The target is a Zf-HC2 domain-containing protein from Actinomycetes.

Target sequence: MSDRARRMREMRECMHVGPKLQAYLDGEVDDATVERVAAHLEYCRKCGLELAAYRAIKHALGQRQQPADDALARLRSFGEQLAATGPEPPADA

Starting minibinder: SPKARIEAKLKELFELGIELAILLGLLTAKEIMKIVKGSDSPEEALKKLIKEMKKGLKKAKKEGRDPKIIEAAAEAIEILEKSHKKLKRKKKAA

Folding the sequences together gives this model.
């Protein structure tokens, strides 16, 4: 099977899944749609990025009454943890 | 797998960047989704996000926004840039 045929099928699935990502995140889709979206997210980076963006936006908008301090602290911790692990992989957890 | 872990960390960094962009008033949700829809990878999306956050910071400075907001935005952008570069190096080495 050609790469173009596979890309066409994947694009068609993106067109079905993409519009449902927000409802999926809100739990407002039926079980069959949950399974279809979840399966698609296993291999579609673009839908994965869109879902991640919708999730982060939704979380930030829900936190608008609080200062950015918590988010900045989480970012600082991320950066510190990344610097601490450097080139050495961590031991198996 | 090492590449899957790095990809997950890139996605986590991207999400933190989005939250800070919104909370610090640097970008709107619409601007962020335009970046995402025009990107094919977490690396590309994050690079564009940082670029747009820098533009937002310049605008915030010209508008005379609260100095504490300006300082937090500059720090956020710096950490995002450093972390993005480190993750790109780790992914290339993996």
């Amino acid at each position: 099977m050609s790469d173009r045929a596979r890309r066409m099928r994947e694009m068609r699935e993106c067109m079905h899944v993409g519009p449902k990502l927000q409802a999926y995140l809100d739990g407002e889709v039926d079980d069959a749609t949950v399974e279809r979206v979840a399966a698609h997210l296993e291999y579609c980076r673009k839908c994965g990025l869109e879902l991640a963006a919708y999730r982060a936006i939704k979380h930030a908008l829900g936190q608008r009454q609080q200062p950015a301090d918590d988010a900045l602290a989480r970012l600082r911790s991320f950066g510190e943890q990344l610097a601490a692990t450097g080139p050495e992989p961590p031991a198996d957890a | 797998s090492p590449k899957a872990r790095i990809e997950a960390k890139l996605k986590e960094l991207f999400e933190l960047g989005i939250e800070l962009a919104i909370l610090l008033g640097l970008l709107t949700a619409k601007e962020i989704m335009k970046i995402v829809k025009g990107s094919d990878s977490p690396e590309e999306a994050l690079k564009k996000l940082i670029k747009e956050m820098k533009k937002g910071l310049k605008k915030a400075k010209k508008e005379g926004r609260d100095p504490k907001i300006i300082e937090a935005a500059a720090e956020a952008i710096e950490i995002l840039e450093k972390s993005h570069k480190k993750l790109k190096r780790k992914k290339k080495a993996a």

All structures and binding outcomes here come from computational prediction, not measurement.

## Candidate 1

E12R/I18L/L23I leaves computed binding about level with the starting design, the first incumbent. Binder residue 12 rests against target Phe78 with either charge, suggesting that its hydrocarbon stem makes the contact. On the binder's first helix, Leu18 keeps target Ala53 and Ala56 but loses Ile57, while Ile23 adds target Pro67.

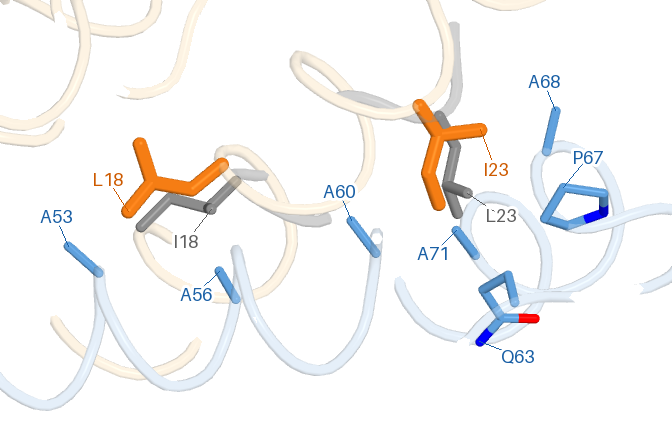
L23I and I18L near target Ala53, Ala56, Ala60, Pro67 and Ala68, with old side chains gray, new ones orange and target residues blue. In every panel, a dashed line is a polar contact in that particular model; a bond that most other predictions lack is treated as absent in the text.

## Candidate 2

With P42M/K86L, predicted binding is essentially unchanged. Binder Met42 takes over proline's contact with target Leu49. In the fourth helix, binder Leu86 keeps target Leu82 and adds Ala83, a nonpolar match that brings no net benefit.

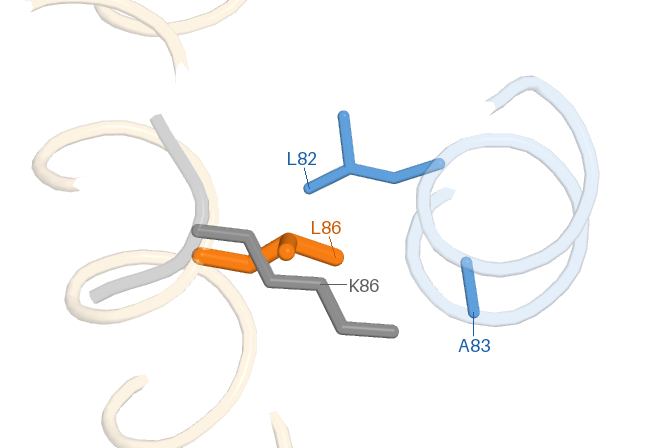
K86L beside target Leu82 and Ala83.

## Candidate 3

E75D/L80Y is computed to be neutral. The shorter binder Asp75 gives up target Leu72 and the salt bridge to Arg76, so that pairing looks dispensable. Binder Tyr80 meets target Leu75 as leucine did.

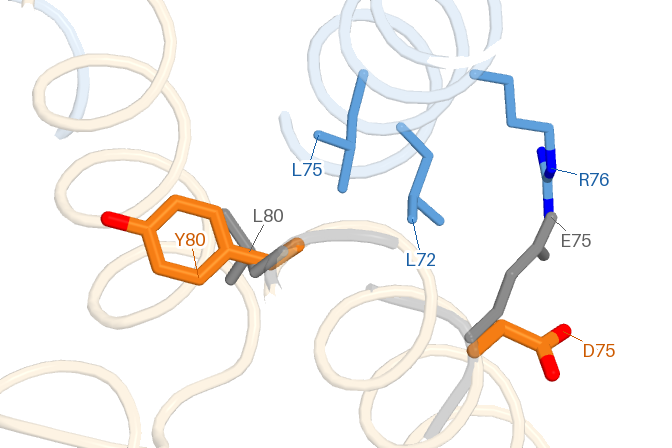
E75D and L80Y with target Leu72, Leu75 and Arg76.

## Candidate 4

K9I/E19N/S83G is predicted to bind about as tightly as the incumbent. Binder Asn19 loses glutamate's hydrogen bond to target His59 and salt bridge to Arg74, and binder Gly83 leaves target Phe78. New contacts may compensate: binder Ile9 reaches target Pro87, and binder Lys86 hydrogen-bonds to the target backbone.

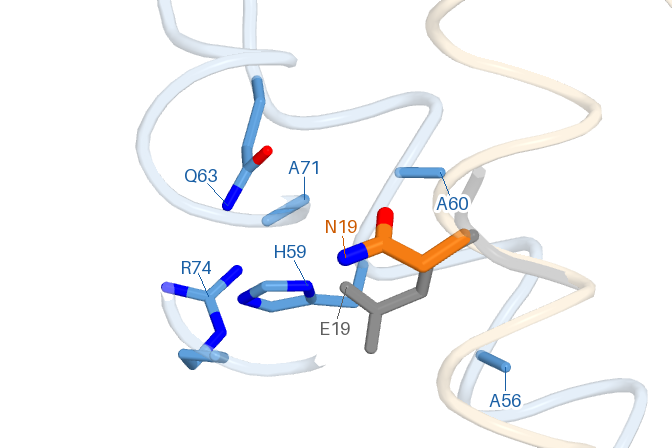
E19N near target Ala56, His59, Ala60 and Arg74.

## Candidate 5

Computed binding goes down with I18N/M33L. Binder Ile18 covered target Ala53, Ala56 and Ile57, whereas asparagine only grazes the alanines. In the second helix, binder Leu33 retains target Tyr54 and Ile57 but loses Glu50. A polar amide facing a nonpolar patch is the likelier cost, though neither mutation is tested alone.

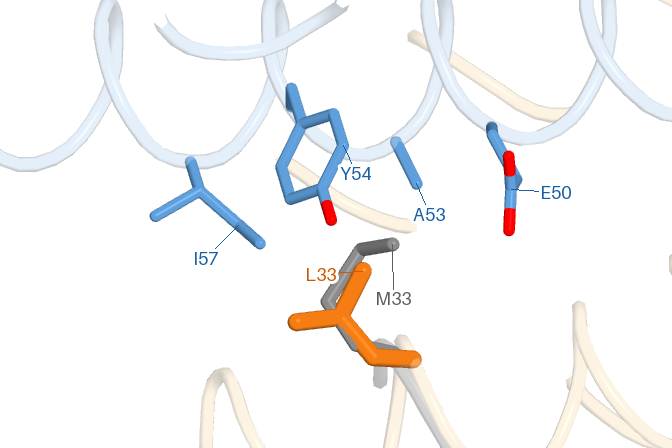
M33L with target Glu50, Ala53, Tyr54 and Ile57.

## Candidate 6

P42K/L87F makes little difference to computed binding. Binder Lys42 still lies against target Leu49, presumably through its methylenes. Binder Phe87 trades target Phe78 for Pro87 while holding Leu82. The salt bridge from binder Asp40 to target Lys46 disappears without evident penalty.

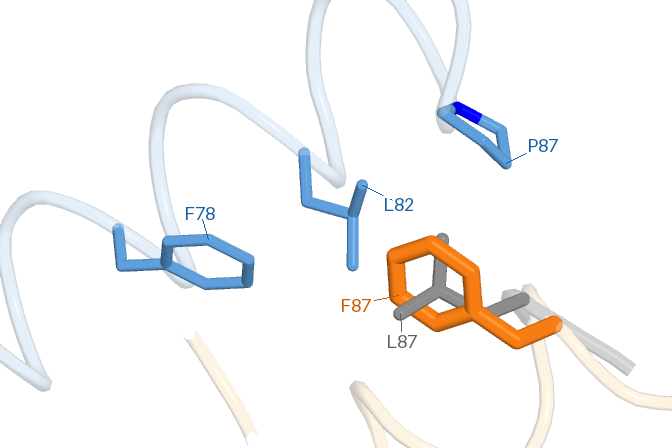
L87F among target Phe78, Leu82 and Pro87.

## Candidate 7

L24V/V36M/K37E is predicted to bind more weakly. The shorter binder Val24 scarcely reaches target Ala68, and binder Glu37 loses the backbone hydrogen bond with target Lys46. Binder Met36 keeps valine's partners, but binder Leu20 slips off target Leu75. Any of these changes could contribute.

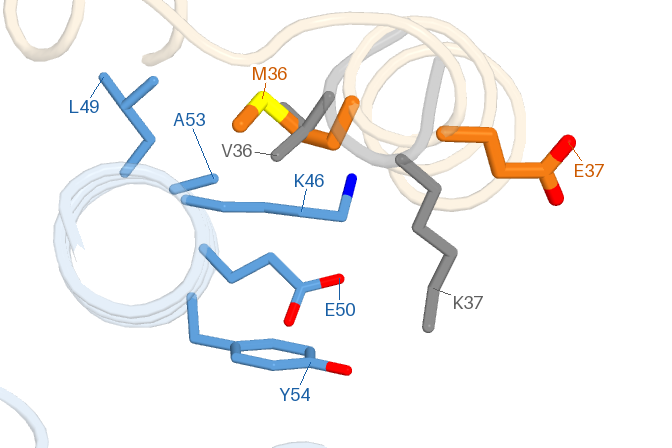
V36M and K37E near target Lys46, Leu49, Glu50 and Ala53.

## Candidate 8

E12M/I32F is computed to be strongly unfavorable. The model cannot place this binder reliably, so there are no new contacts to read. Binder Glu12 had touched target Phe78, and binder Ile32 target Ile57. Since position 12 accepted arginine, crowding by the ring at 32 is a reasonable but unproven suspect.

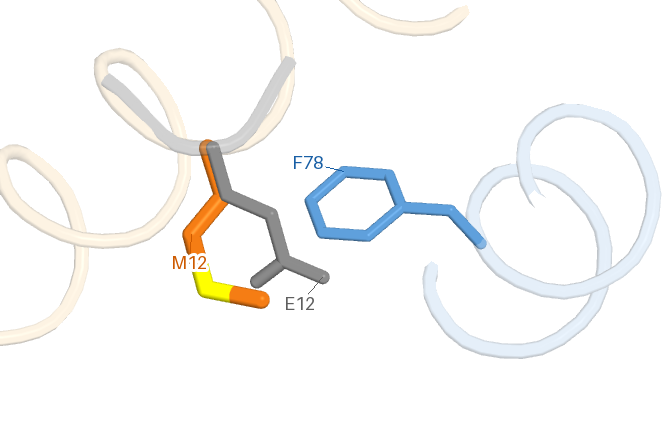
E12M and target Phe78.

## Candidate 9

With E12Q/L16M/A72Q, computed binding goes up, and this becomes the incumbent. Binder Gln12 stays against target Phe78, and binder Met16 retains target Arg74, Leu75 and Phe78. The clearest change is in the fourth helix, where binder Ala72 hardly reached the target. Glutamine now lies against target Leu72 and hydrogen-bonds to Asp69, which also gains a salt bridge from binder Lys68. Engaging this acid may explain the gain, but the three mutations are not separated.

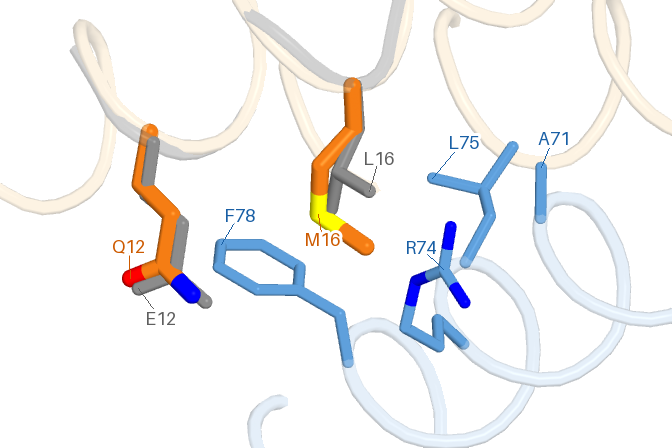
L16M and E12Q with target Arg74, Leu75 and Phe78.

## Candidate 10

Computed binding goes down sharply with I18F/L87F. Binder Phe18 keeps only target Ala53, losing Ala56 and Ile57, and binder Ile32 and Val36 also lose contacts. Phe87 repeats the exchange tolerated in candidate 6. Suspicion therefore falls on position 18, where a rigid ring may prop the helices apart.

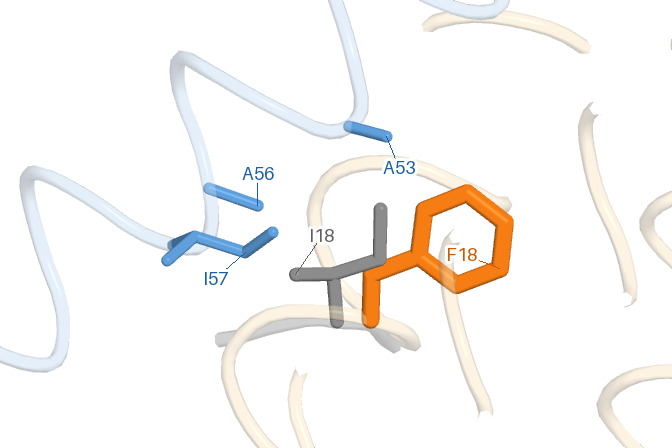
I18F facing target Ala53, Ala56 and Ile57.

## Candidate 11

L20P/K90M is predicted to bind far more weakly. Binder Leu20 nestled among target Ala71, Leu72 and Leu75, whereas proline makes only glancing contact and, lacking a backbone NH, probably distorts the first helix. Binder Met90 also forfeits lysine's hydrogen bond to target Thr85.

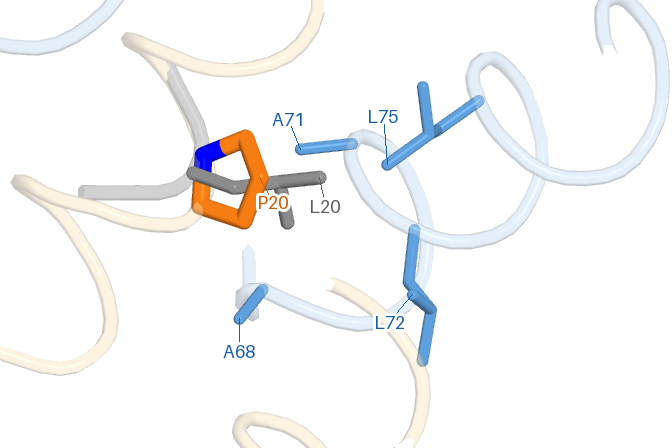
L20P near target Ala71, Leu72 and Leu75.

## Candidate 12

F14M/E19I/I22F is computed to be unfavorable. Binder Met14 keeps target Leu49, but binder Ile19 cannot form glutamate's bonds to target His59 and Arg74. Binder Phe22 swaps target Ile57 for Leu61, and binder Ile18 loses Ile57 too. Candidate 4 shed the same polar bonds without a net cost, so disturbed packing may matter more.

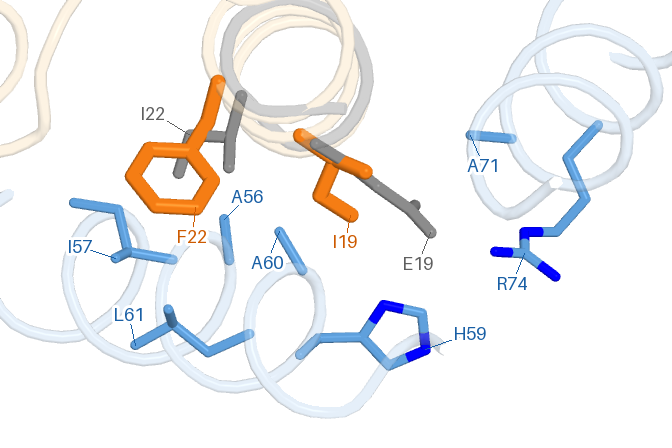
E19I and I22F near target Ile57, His59, Ala60, Leu61 and Arg74.

## Candidate 13

L23R/S41T is predicted to bind more tightly and becomes the incumbent. Binder Leu23 touched target Gln63 and Ala68. Arginine keeps both, adds Ala60, hydrogen-bonds to the backbone of Gln63 and Pro67, and forms a salt bridge with Asp70. Its guanidinium suits the exposed carbonyls around this target loop, despite the like charge of target Arg74 nearby. Binder loop residue 41 remains peripheral, making Arg23 the more plausible contributor.

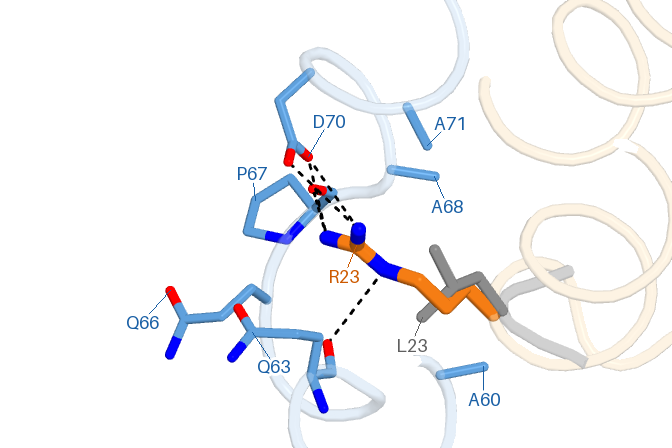
L23R with target Ala60, Gln63, Pro67, Ala68 and Asp70.

## Candidate 14

P2I/L13H/E43H sends computed binding down. Binder Ile2 loses proline's contact with target Ala91, and binder residue 43 has no stable partner before or after. Binder His13 still meets target Phe78, though it is more polar than leucine, and binder Glu15 loses its salt bridge to target Arg55. The contacts identify no single cause.

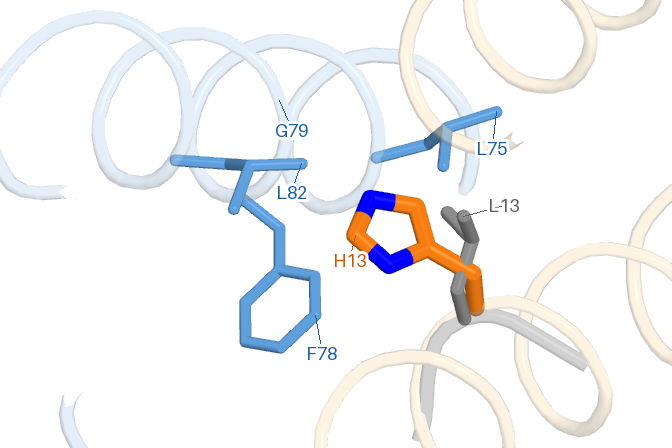
L13H near target Leu75, Phe78 and Leu82.

## Candidate 15

P2A/R23L/K90M is predicted to bind more weakly. Binder Leu23 preserves arginine's nonpolar contacts but none of its hydrogen bonds or its salt bridge to target Asp70. This fits a role for Arg23 without isolating it, since binder Ala2 also loses target Ala91 and binder Met90 loses hydrogen bonds to target Thr85 and Gly86.

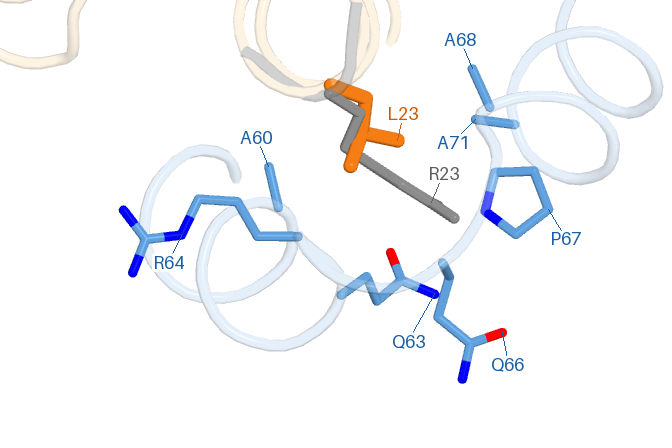
R23L near target Ala60, Gln63, Pro67 and Ala68.

## Candidate 16

Computed binding holds steady with L13Y/M33Y, and the incumbent stays. Binder Tyr13 extends beyond target Phe78 to Leu75, Gly79 and Leu82, adding backbone hydrogen bonds. Binder Tyr33 keeps target Tyr54 and Ile57. Losses elsewhere, including binder Glu15's salt bridge to target Arg55, may offset the larger footprint.

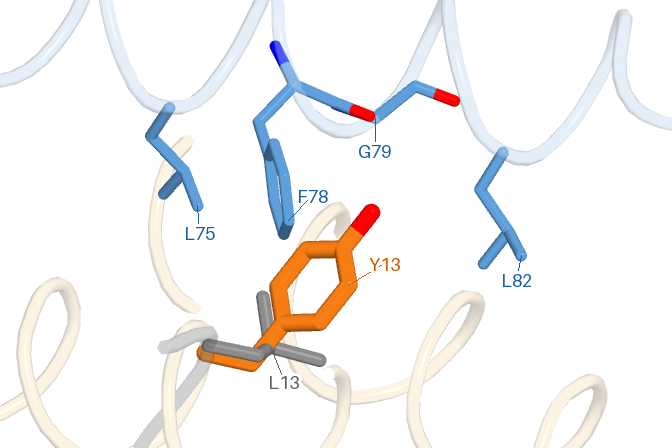
L13Y with target Leu75, Phe78, Gly79 and Leu82.

## What the predictions favor

The best design is candidate 13, which carries E12Q/L16M/L23R/S41T/A72Q and is predicted to bind far more tightly than the starting design, with a confidently modelled interface.

Final sequence: SPKARIEAKLKQLFEMGIELAIRLGLLTAKEIMKIVKGSDTPEEALKKLIKEMKKGLKKAKKEGRDPKIIEQAAEAIEILEKSHKKLKRKKKAA

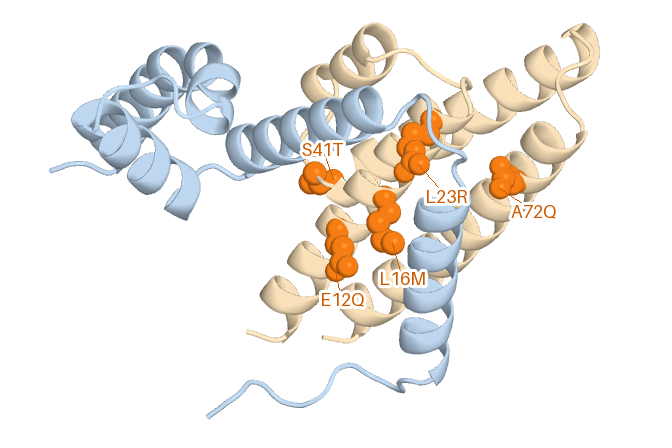
The final complex, with the target pale blue, the binder pale orange and side chains that differ from the start as orange spheres.

The predictions favor close nonpolar packing on two target patches. Binder Ile18, Ile22 and Ile32 gather around target Ile57 and the neighboring alanines, where medium-sized aliphatic side chains appear to fit best. Binder Leu13, Met16 and Leu20 cover the patch around target Leu75 and Phe78. Between the patches, the favored designs add long polar side chains: binder Arg23 for target Asp70 and the nearby backbone, and binder Gln72 for target Asp69. Binder positions 42, 80 and 86 appear permissive, and extra contacts do not always raise computed binding.

The changes to avoid are phenylalanine at binder positions 18, 22 or 32, asparagine at 18 and proline at 20. Binder Pro2 and Lys90 are also worth keeping, as every candidate replacing either is predicted to bind more weakly. All of these preferences are inferred from mutations made in combination.